Substitutions in a nanobody against a Lactiplantibacillus plantarum transcription regulator

The target was a transcription regulator from Lactiplantibacillus plantarum, possibly a single domain of it.

Target sequence: MFTITATAQKYGVSNNALRYYESVGLIGPIKRDQNGIRQFSASDQEMVNRIVHLRQLGASIKEIQQYSFRPEEVTLERTVALKKISVTSKRRSRSTRGAN

Starting nanobody, numbered sequentially along the chain: QVQLQESGGGLVQPGGSLRLSCAASGSISKNNVMGWYRQTPGNQRELVATITYQGRAYYADSLKGRFTISRENAENTVYLQMNSLKPEDTAIYYCKYEDYENEYTSYDYWGQGTQVTVSS

Predicted complex (target, then binder):
């Protein structure tokens, strides 16, 4: 079980981002301990990891909402997101190594 | 700016019901979360329930099944139906309005609070 701050630090986002994800239904609701402090379970952290990864690949929040509950949600979105990012990122990588 | 007006609090017997209302006015967006929090003397405010503009509700675990949050977006009003009330539900209930623009920016507003008293 992790606090919101520990979870944010682990996945490289702000506390506001985590609250935002909860507010739009991508995670949670997050359980609170006896003192009212959010406690992110292992499954909550797995969902945060998935969201952060998809965001880094260029998926919009709307796109993630459409696919967040599929067992293989990354397969099709990953192909589309990787194509968007791959066009930009792989050109920069290949430029630093030489012309294709 | 957003202004919040709570109503519906009062005195009720154990086992009774109350319905709280919170109307938001001012610069209302369609990317907001409204919710209810409560506070007893000597303690911090605790979450009761929230509801997104799209109608997705979240409840504190101890209150699930007794309380129901709903909203009417045409009137920018959130409701809390409280059934099977217990003396431990006695508190000041506060409405909260949160506007989430994105992962980085949000704005919050609080109501003045409405007293709920469940006599034992």
């Amino acid at each position: 079980m992790f606090t919101i701050t520990a979870t944010a630090q682990k996945y490289g986002v702000s506390n506001n981002a985590l609250r935002y994800y909860e507010s739009v239904g991508l995670i949670g609701p997050i359980k609170r301990d006896q003192n009212g402090i959010r406690q992110f379970s292992a499954s909550d952290q797995e969902m945060v990891n998935r969201i952060v990864h998809l965001r880094q690949l260029g998926a919009s929040i709307k796109e993630i909402q459409q696919y967040s509950f599929r067992p293989e949600e990354v397969t099709l979105e990953r192909t589309v997101a990787l194509k968007k990012i791959s066009v930009t990122s792989k050109r920069r990588s290949r430029s630093t190594r030489g012309a294709n | 700016q957003v202004q919040l007006q709570e109503s519906g609090g009062g005195l009720v017997q154990p086992g009774g019901s109350l319905r709280l209302s919170c109307a938001a006015s001012g610069s209302i967006s369609k990317n907001n979360v409204m919710g209810w929090y409560r506070q007893t003397p000597g303690n911090q405010r605790e979450l009761v329930a929230t509801i997104t503009y799209q109608g997705r509700a979240y409840y504190a675990d101890s209150l699930k099944g007794r309380f129901t949050i709903s909203r009417e977006n045409a009137e920018n009003t959130v409701y809390l139906q409280m059934n099977s009330l217990k003396p431990e539900d006695t508190a000041i209930y506060y409405c909260k309005y949160e506007d989430y623009e994105n992962e980085y920016t949000s704005y919050d507003y609080w109501g003045q609070g409405t007293q709920v008293t469940v006599s034992s």

All structures and binding outcomes described here were computed, not measured.

S106G, in CDR3 of the nanobody, was predicted to be neutral. The serine had formed a hydrogen bond with target N16, and glycine reached the same residue through its backbone, which may explain why the side chain could be spared. Nanobody Y100 also gained a hydrogen bond and D108 a salt bridge, both with target R19, without an overall benefit. The starting design remained the running best.

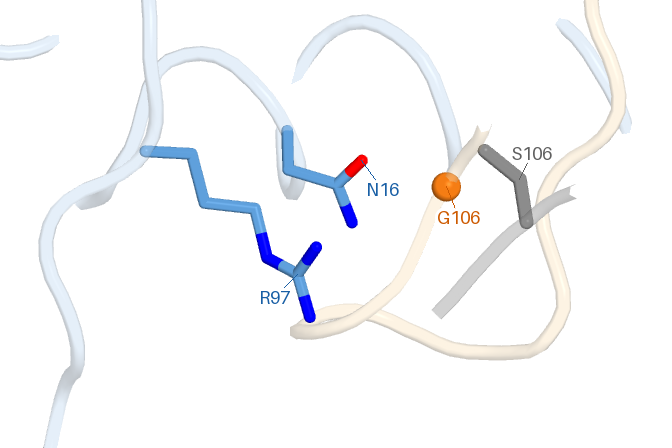
S106G is shown with target N16 and R97, with the old side chain gray, the new one orange and target residues blue. Dashes in these pictures mark polar contacts in a single prediction; only those that persist from model to model count as bonds in the text.

S106T underperformed the running best in silico and was not kept. The variant could not be placed reliably on the target, so the fate of the hydrogen bond to target N16 was unknown. Threonine retains the hydroxyl but adds a methyl branch. Since glycine had been tolerated, the trouble was probably the added bulk or its effect on the loop.

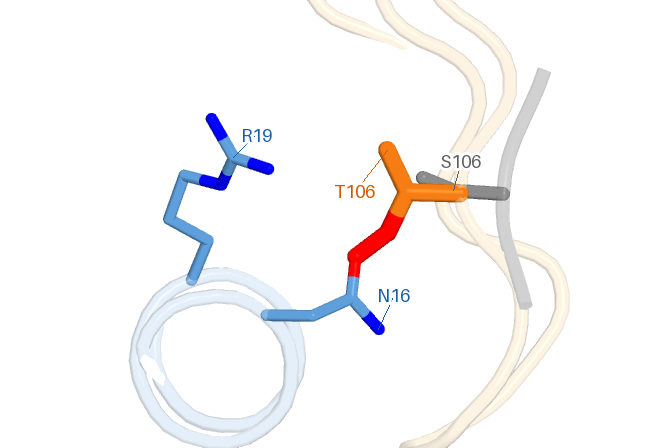
S106T is shown beside target N16 and R19.

N102A, also in CDR3, was predicted to be deleterious and was dropped. The asparagine had only grazed target N16 and Y20, yet the alanine variant had no dependable binding pose. Such faint contacts did not explain the loss. Asparagine often stabilizes turns, so it may have helped to shape the loop.

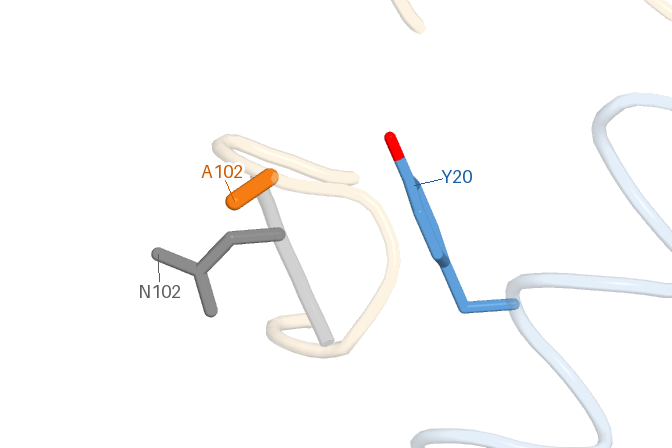
N102A is shown near target Y20, with the variant laid onto the earlier design's pose.

In CDR2, R56K was predicted to be tolerated, with no clear gain, and the running best stayed as it was. Arginine had rested against target G25, whereas lysine donated a hydrogen bond to the backbone of target G28 and lay against P29. Both side chains are long, flexible and positive, which plausibly suited the exposed backbone carbonyls of this target loop.

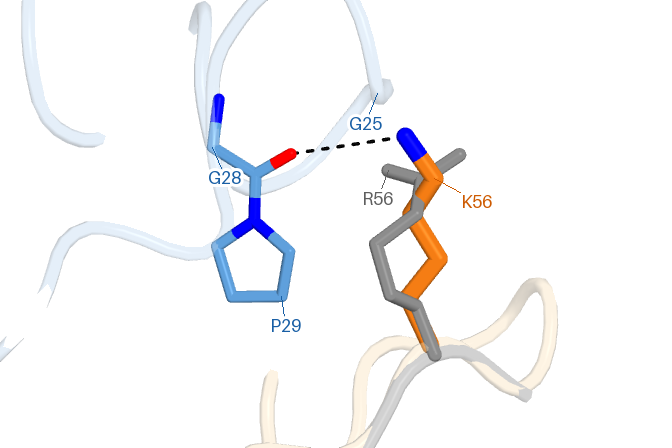
R56K is shown with target G25, G28 and P29, with the old binder laid onto the new pose.

Y100L, in CDR3, was predicted to be damaging and was discarded. The tyrosine had lain against Y20 and S23 on a target helix, and with leucine the modelled placement became uncertain. Leucine is hydrophobic but has neither a flat ring nor a hydroxyl, which suggested that hydrophobic bulk alone was not enough here.

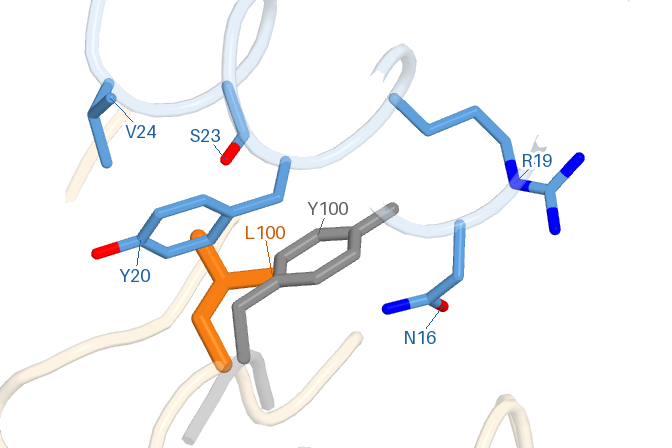
Y100L is shown with target N16, R19, Y20, S23 and V24, with the variant laid onto the earlier design's pose.

The CDR3 substitution E103T underperformed in silico and was set aside. The glutamate had been extensively engaged. Its backbone hydrogen-bonded to target N16 and A17, it nestled against A17, Y20 and Y21, and it made a hydrogen bond with Y21 and a salt bridge with R55. No trustworthy pose emerged for the variant. Short, uncharged threonine could presumably neither reach as far nor pair with the target arginine.

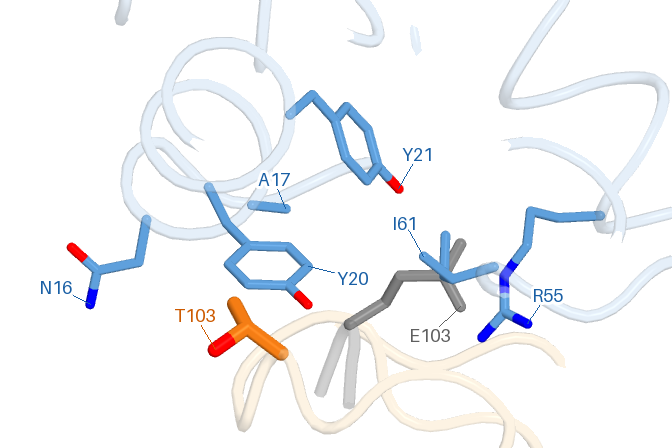
E103T is shown among target N16, A17, Y20, Y21, R55 and I61.

K30G, in CDR1, was predicted to be beneficial and became the running best. Neither lysine nor glycine contacted the target consistently, but the neighboring nanobody residue N31 gained a hydrogen bond to target S23. The effect therefore seemed indirect. Glycine permits backbone angles that other residues disfavor, and it may have let CDR1 settle closer to the helix.

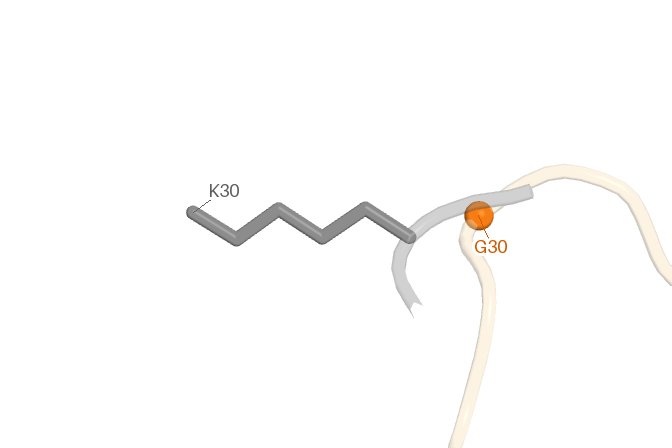
K30G is shown, with no target residue close enough to be drawn.

N31D+N102S underperformed the new running best by a wide margin in silico and was not carried forward. In that design, nanobody N31 hydrogen-bonded to target S23, and the backbone of N102 to target N16. The variant had no well-defined pose. Aspartate cannot donate a hydrogen bond as an amide can, and serine might have altered the CDR3 turn, but the two effects could not be separated.

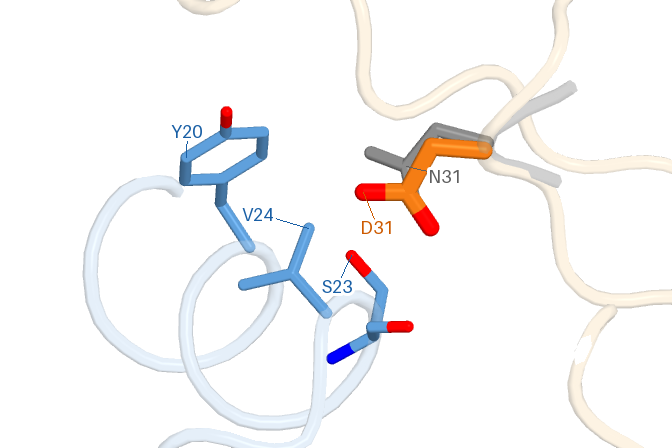
N31D is shown with target Y20, S23 and V24, with the variant laid onto the earlier design's pose.

N102R+Y104F was predicted to be strongly deleterious and was dropped. Nanobody N102 had supplied its backbone hydrogen bond to target N16, while Y104 had merely brushed that residue. The variant's position on the target was unresolved. Losing the Y104 hydroxyl may have contributed, although the outcome also fitted the earlier hint from alanine that the loop favored asparagine at 102.

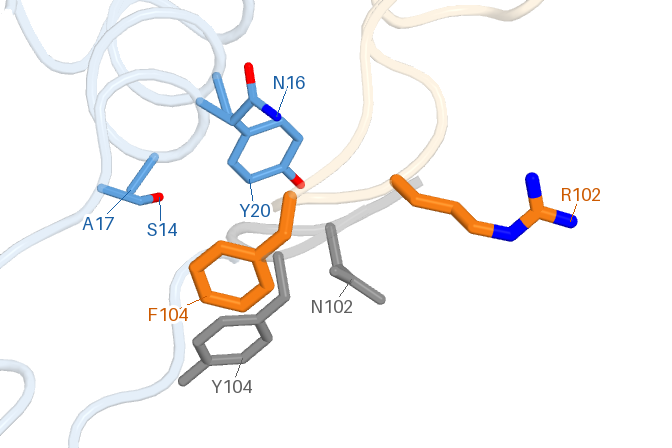
N102R+Y104F is shown near target S14, N16, A17 and Y20.

A severely damaging effect was predicted for Y100D, which was not kept. In the running best, the tyrosine covered target R19, Y20 and S23, and without it no reliable complex was obtained. A negative charge near an arginine might look attractive, but aspartate is short and costly to strip of water. Like leucine, it probably could not replace the broad face of the ring.

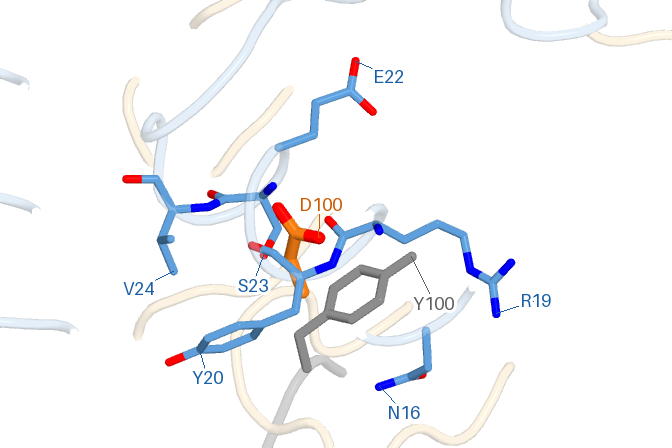
Y100D is shown with target N16, R19, Y20, E22, S23 and V24, with the variant laid onto the earlier design's pose.

S106K underperformed in silico, leaving the running best unchanged. It removed the serine that hydrogen-bonded to target N16, and the resulting pose was too uncertain to interpret. Lysine may have been repelled by nearby target R19. Taken with the glycine and threonine variants, however, the simpler inference was that this position favored nothing larger than serine.

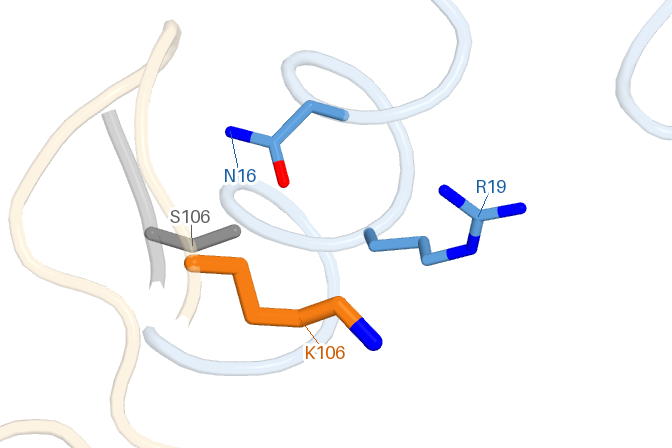
S106K is shown beside target N16 and R19.

N31Y+R56V was predicted to be deleterious and was discarded. Nanobody N31 had hydrogen-bonded to target S23, and R56, in the running best, to the backbone of target E22, I27 and G28. The variant lacked a convincing pose. Unlike the lysine tolerated earlier, valine has no side-chain donor for those carbonyls, and tyrosine may have crowded position 31. Either could have caused the decline.

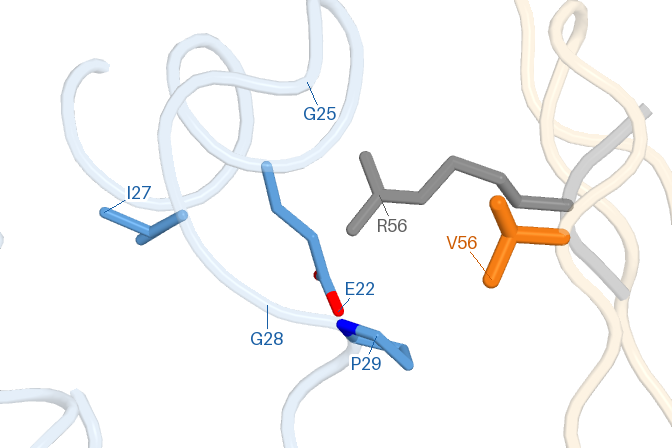
R56V is shown with target E22, G25, I27, G28 and P29.

Y58Q+E103N greatly underperformed in silico and was set aside. Y58, in CDR2, had leaned on target K31 and R32 and hydrogen-bonded to the R32 backbone, while E103 had tied CDR3 to target N16, A17, Y20, Y21 and R55. No dependable placement was found for the variant. Asparagine, like threonine, lacks the reach and charge of glutamate, but the simultaneous loss of the Y58 ring prevented assigning the effect to one substitution.

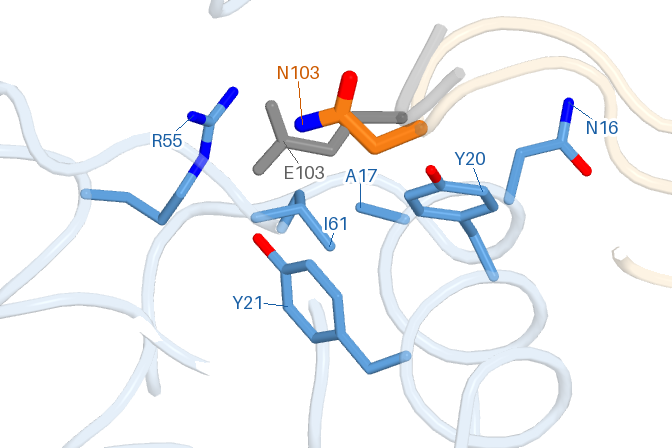
E103N is shown among target N16, A17, Y20, Y21, R55 and I61.

V33I, in CDR1, was predicted to be highly advantageous and joined K30G in the running best. Valine had touched target S23, and isoleucine, one carbon larger, extended the contact to E22. Elsewhere in the nanobody, N31 lost its hydrogen bond to target S23 but met V24, and Y100 lost contact with target Y20. In the framework, Y37 came against target G36, and L47 formed a backbone-to-backbone hydrogen bond with target Q34. A snugger fit at position 33 may thus have reseated the whole nanobody.

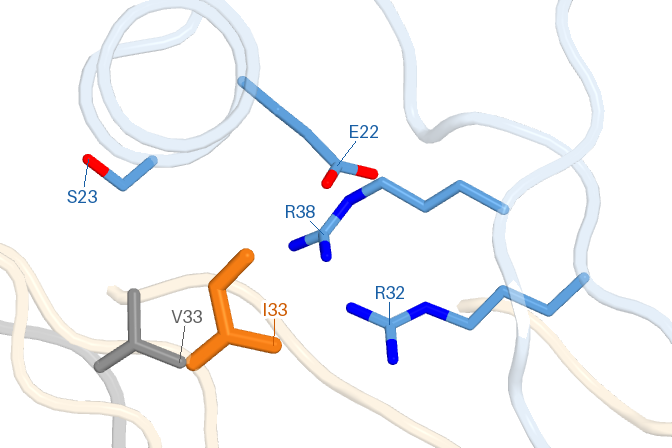
V33I is shown with target E22, S23, R32 and R38.

N31T+D99Y outperformed the running best in silico, and both substitutions were carried forward. Asparagine 31 had lain against target Y20 and V24. Threonine kept those contacts, added S23 and hydrogen-bonded to its backbone, while nanobody Y100 regained target Y20. A methyl beside a hydroxyl plausibly suited this partly nonpolar patch. Position 99, in CDR3, made no lasting target contact before or after, but it could have influenced the loop, so threonine could not be given sole credit.

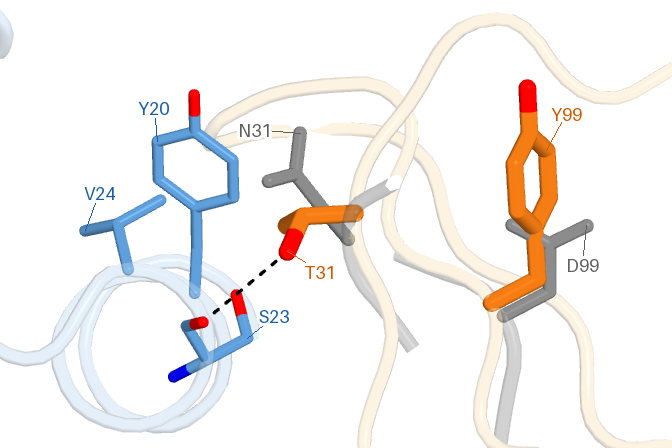
N31T+D99Y is shown with target Y20, S23 and V24.

For Y100H+T105P, the prediction was strongly deleterious, and the running best was retained. Histidine kept the tyrosine's contacts with target R19 and S23 and its hydrogen bond to R38, but lost Y20, which nanobody N102 now touched. Both threonine and proline at 105 only skimmed target N16. Nanobody T31 lost its hold on target S23, and Q54 lost its hydrogen bond to the S23 backbone. The smaller ring, a proline-stiffened CDR3, or both may have shifted the loops away from the helix.

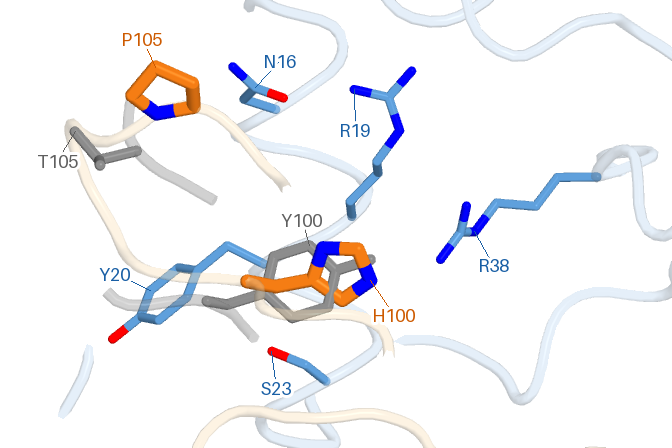
Y100H+T105P is shown with target N16, R19, Y20, S23 and R38.

Y100R+E101K was predicted to be very damaging and was not adopted. Arginine still lay along target R19, Y20 and S23, but it lost the hydrogen bond to R38 and brought positive charge close to both R19 and R38. Position 101 remained in only marginal contact with target Y20. Nanobody N102 and E103 lost their backbone hydrogen bonds to target N16, though Y104 gained one, and Y37 left target G36. Repulsion was a plausible cause, with both substitutions making CDR3 more positive, but neither was tested alone.

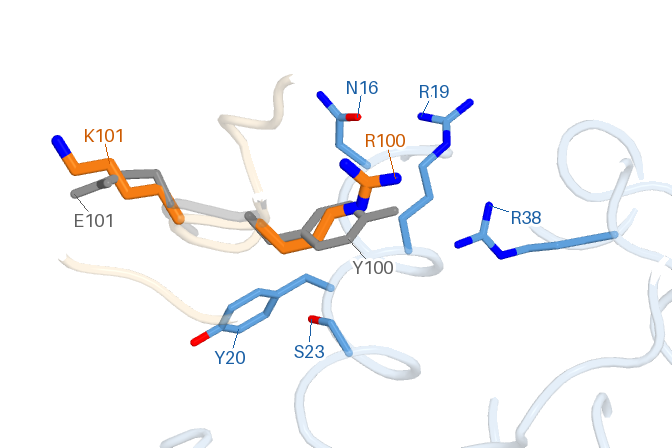
Y100R+E101K is shown with target N16, R19, Y20, S23 and R38.

The best design overall was K30G+N31T+V33I+D99Y. It far outperformed the starting nanobody in silico, and its interface was predicted with confidence.

Final sequence: QVQLQESGGGLVQPGGSLRLSCAASGSISGTNIMGWYRQTPGNQRELVATITYQGRAYYADSLKGRFTISRENAENTVYLQMNSLKPEDTAIYYCKYEYYENEYTSYDYWGQGTQVTVSS

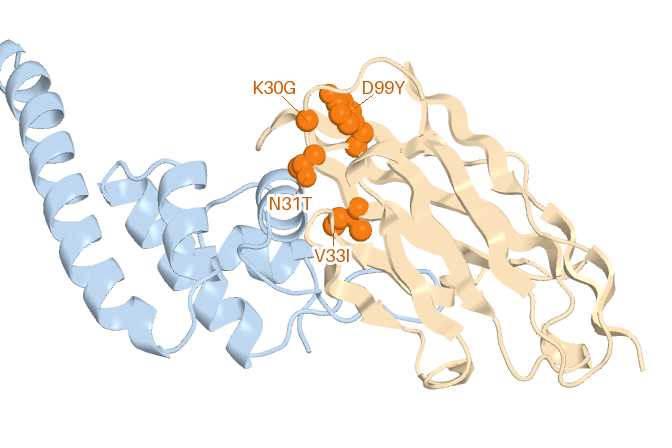
The whole final complex is shown with the target pale blue, the binder pale orange and the side chains that differ from the start as orange spheres.

Taken together, the predictions favored a binder that gripped the target helix from N16 to V24 with CDR3 and CDR1. In CDR3, they favored a long acidic side chain at 103 to reach target Y21 and R55, and tyrosine at 100 to cover R19, Y20 and S23 and hydrogen-bond to R38. Beside target N16, they favored asparagine at 102 and serine or glycine at 106. In CDR1, isoleucine at 33 against target E22 and S23 gave the largest predicted gain. Glycine at 30 also helped, as did threonine at 31 together with tyrosine at 99.

The target loop after the helix was held by CDR2 and the framework. Position 56 accepted a long, positive hydrogen-bond donor, either arginine or lysine. Nanobody Y58 lay against target K31 and R32, Y37 and L47 met G36, and E98 formed salt bridges with R32 and R38, although none of these nanobody residues was varied alone. The predictions argued against shortening and neutralizing E103, replacing Y100 or N102, enlarging S106, or adding positive charge to CDR3 near the target's arginines.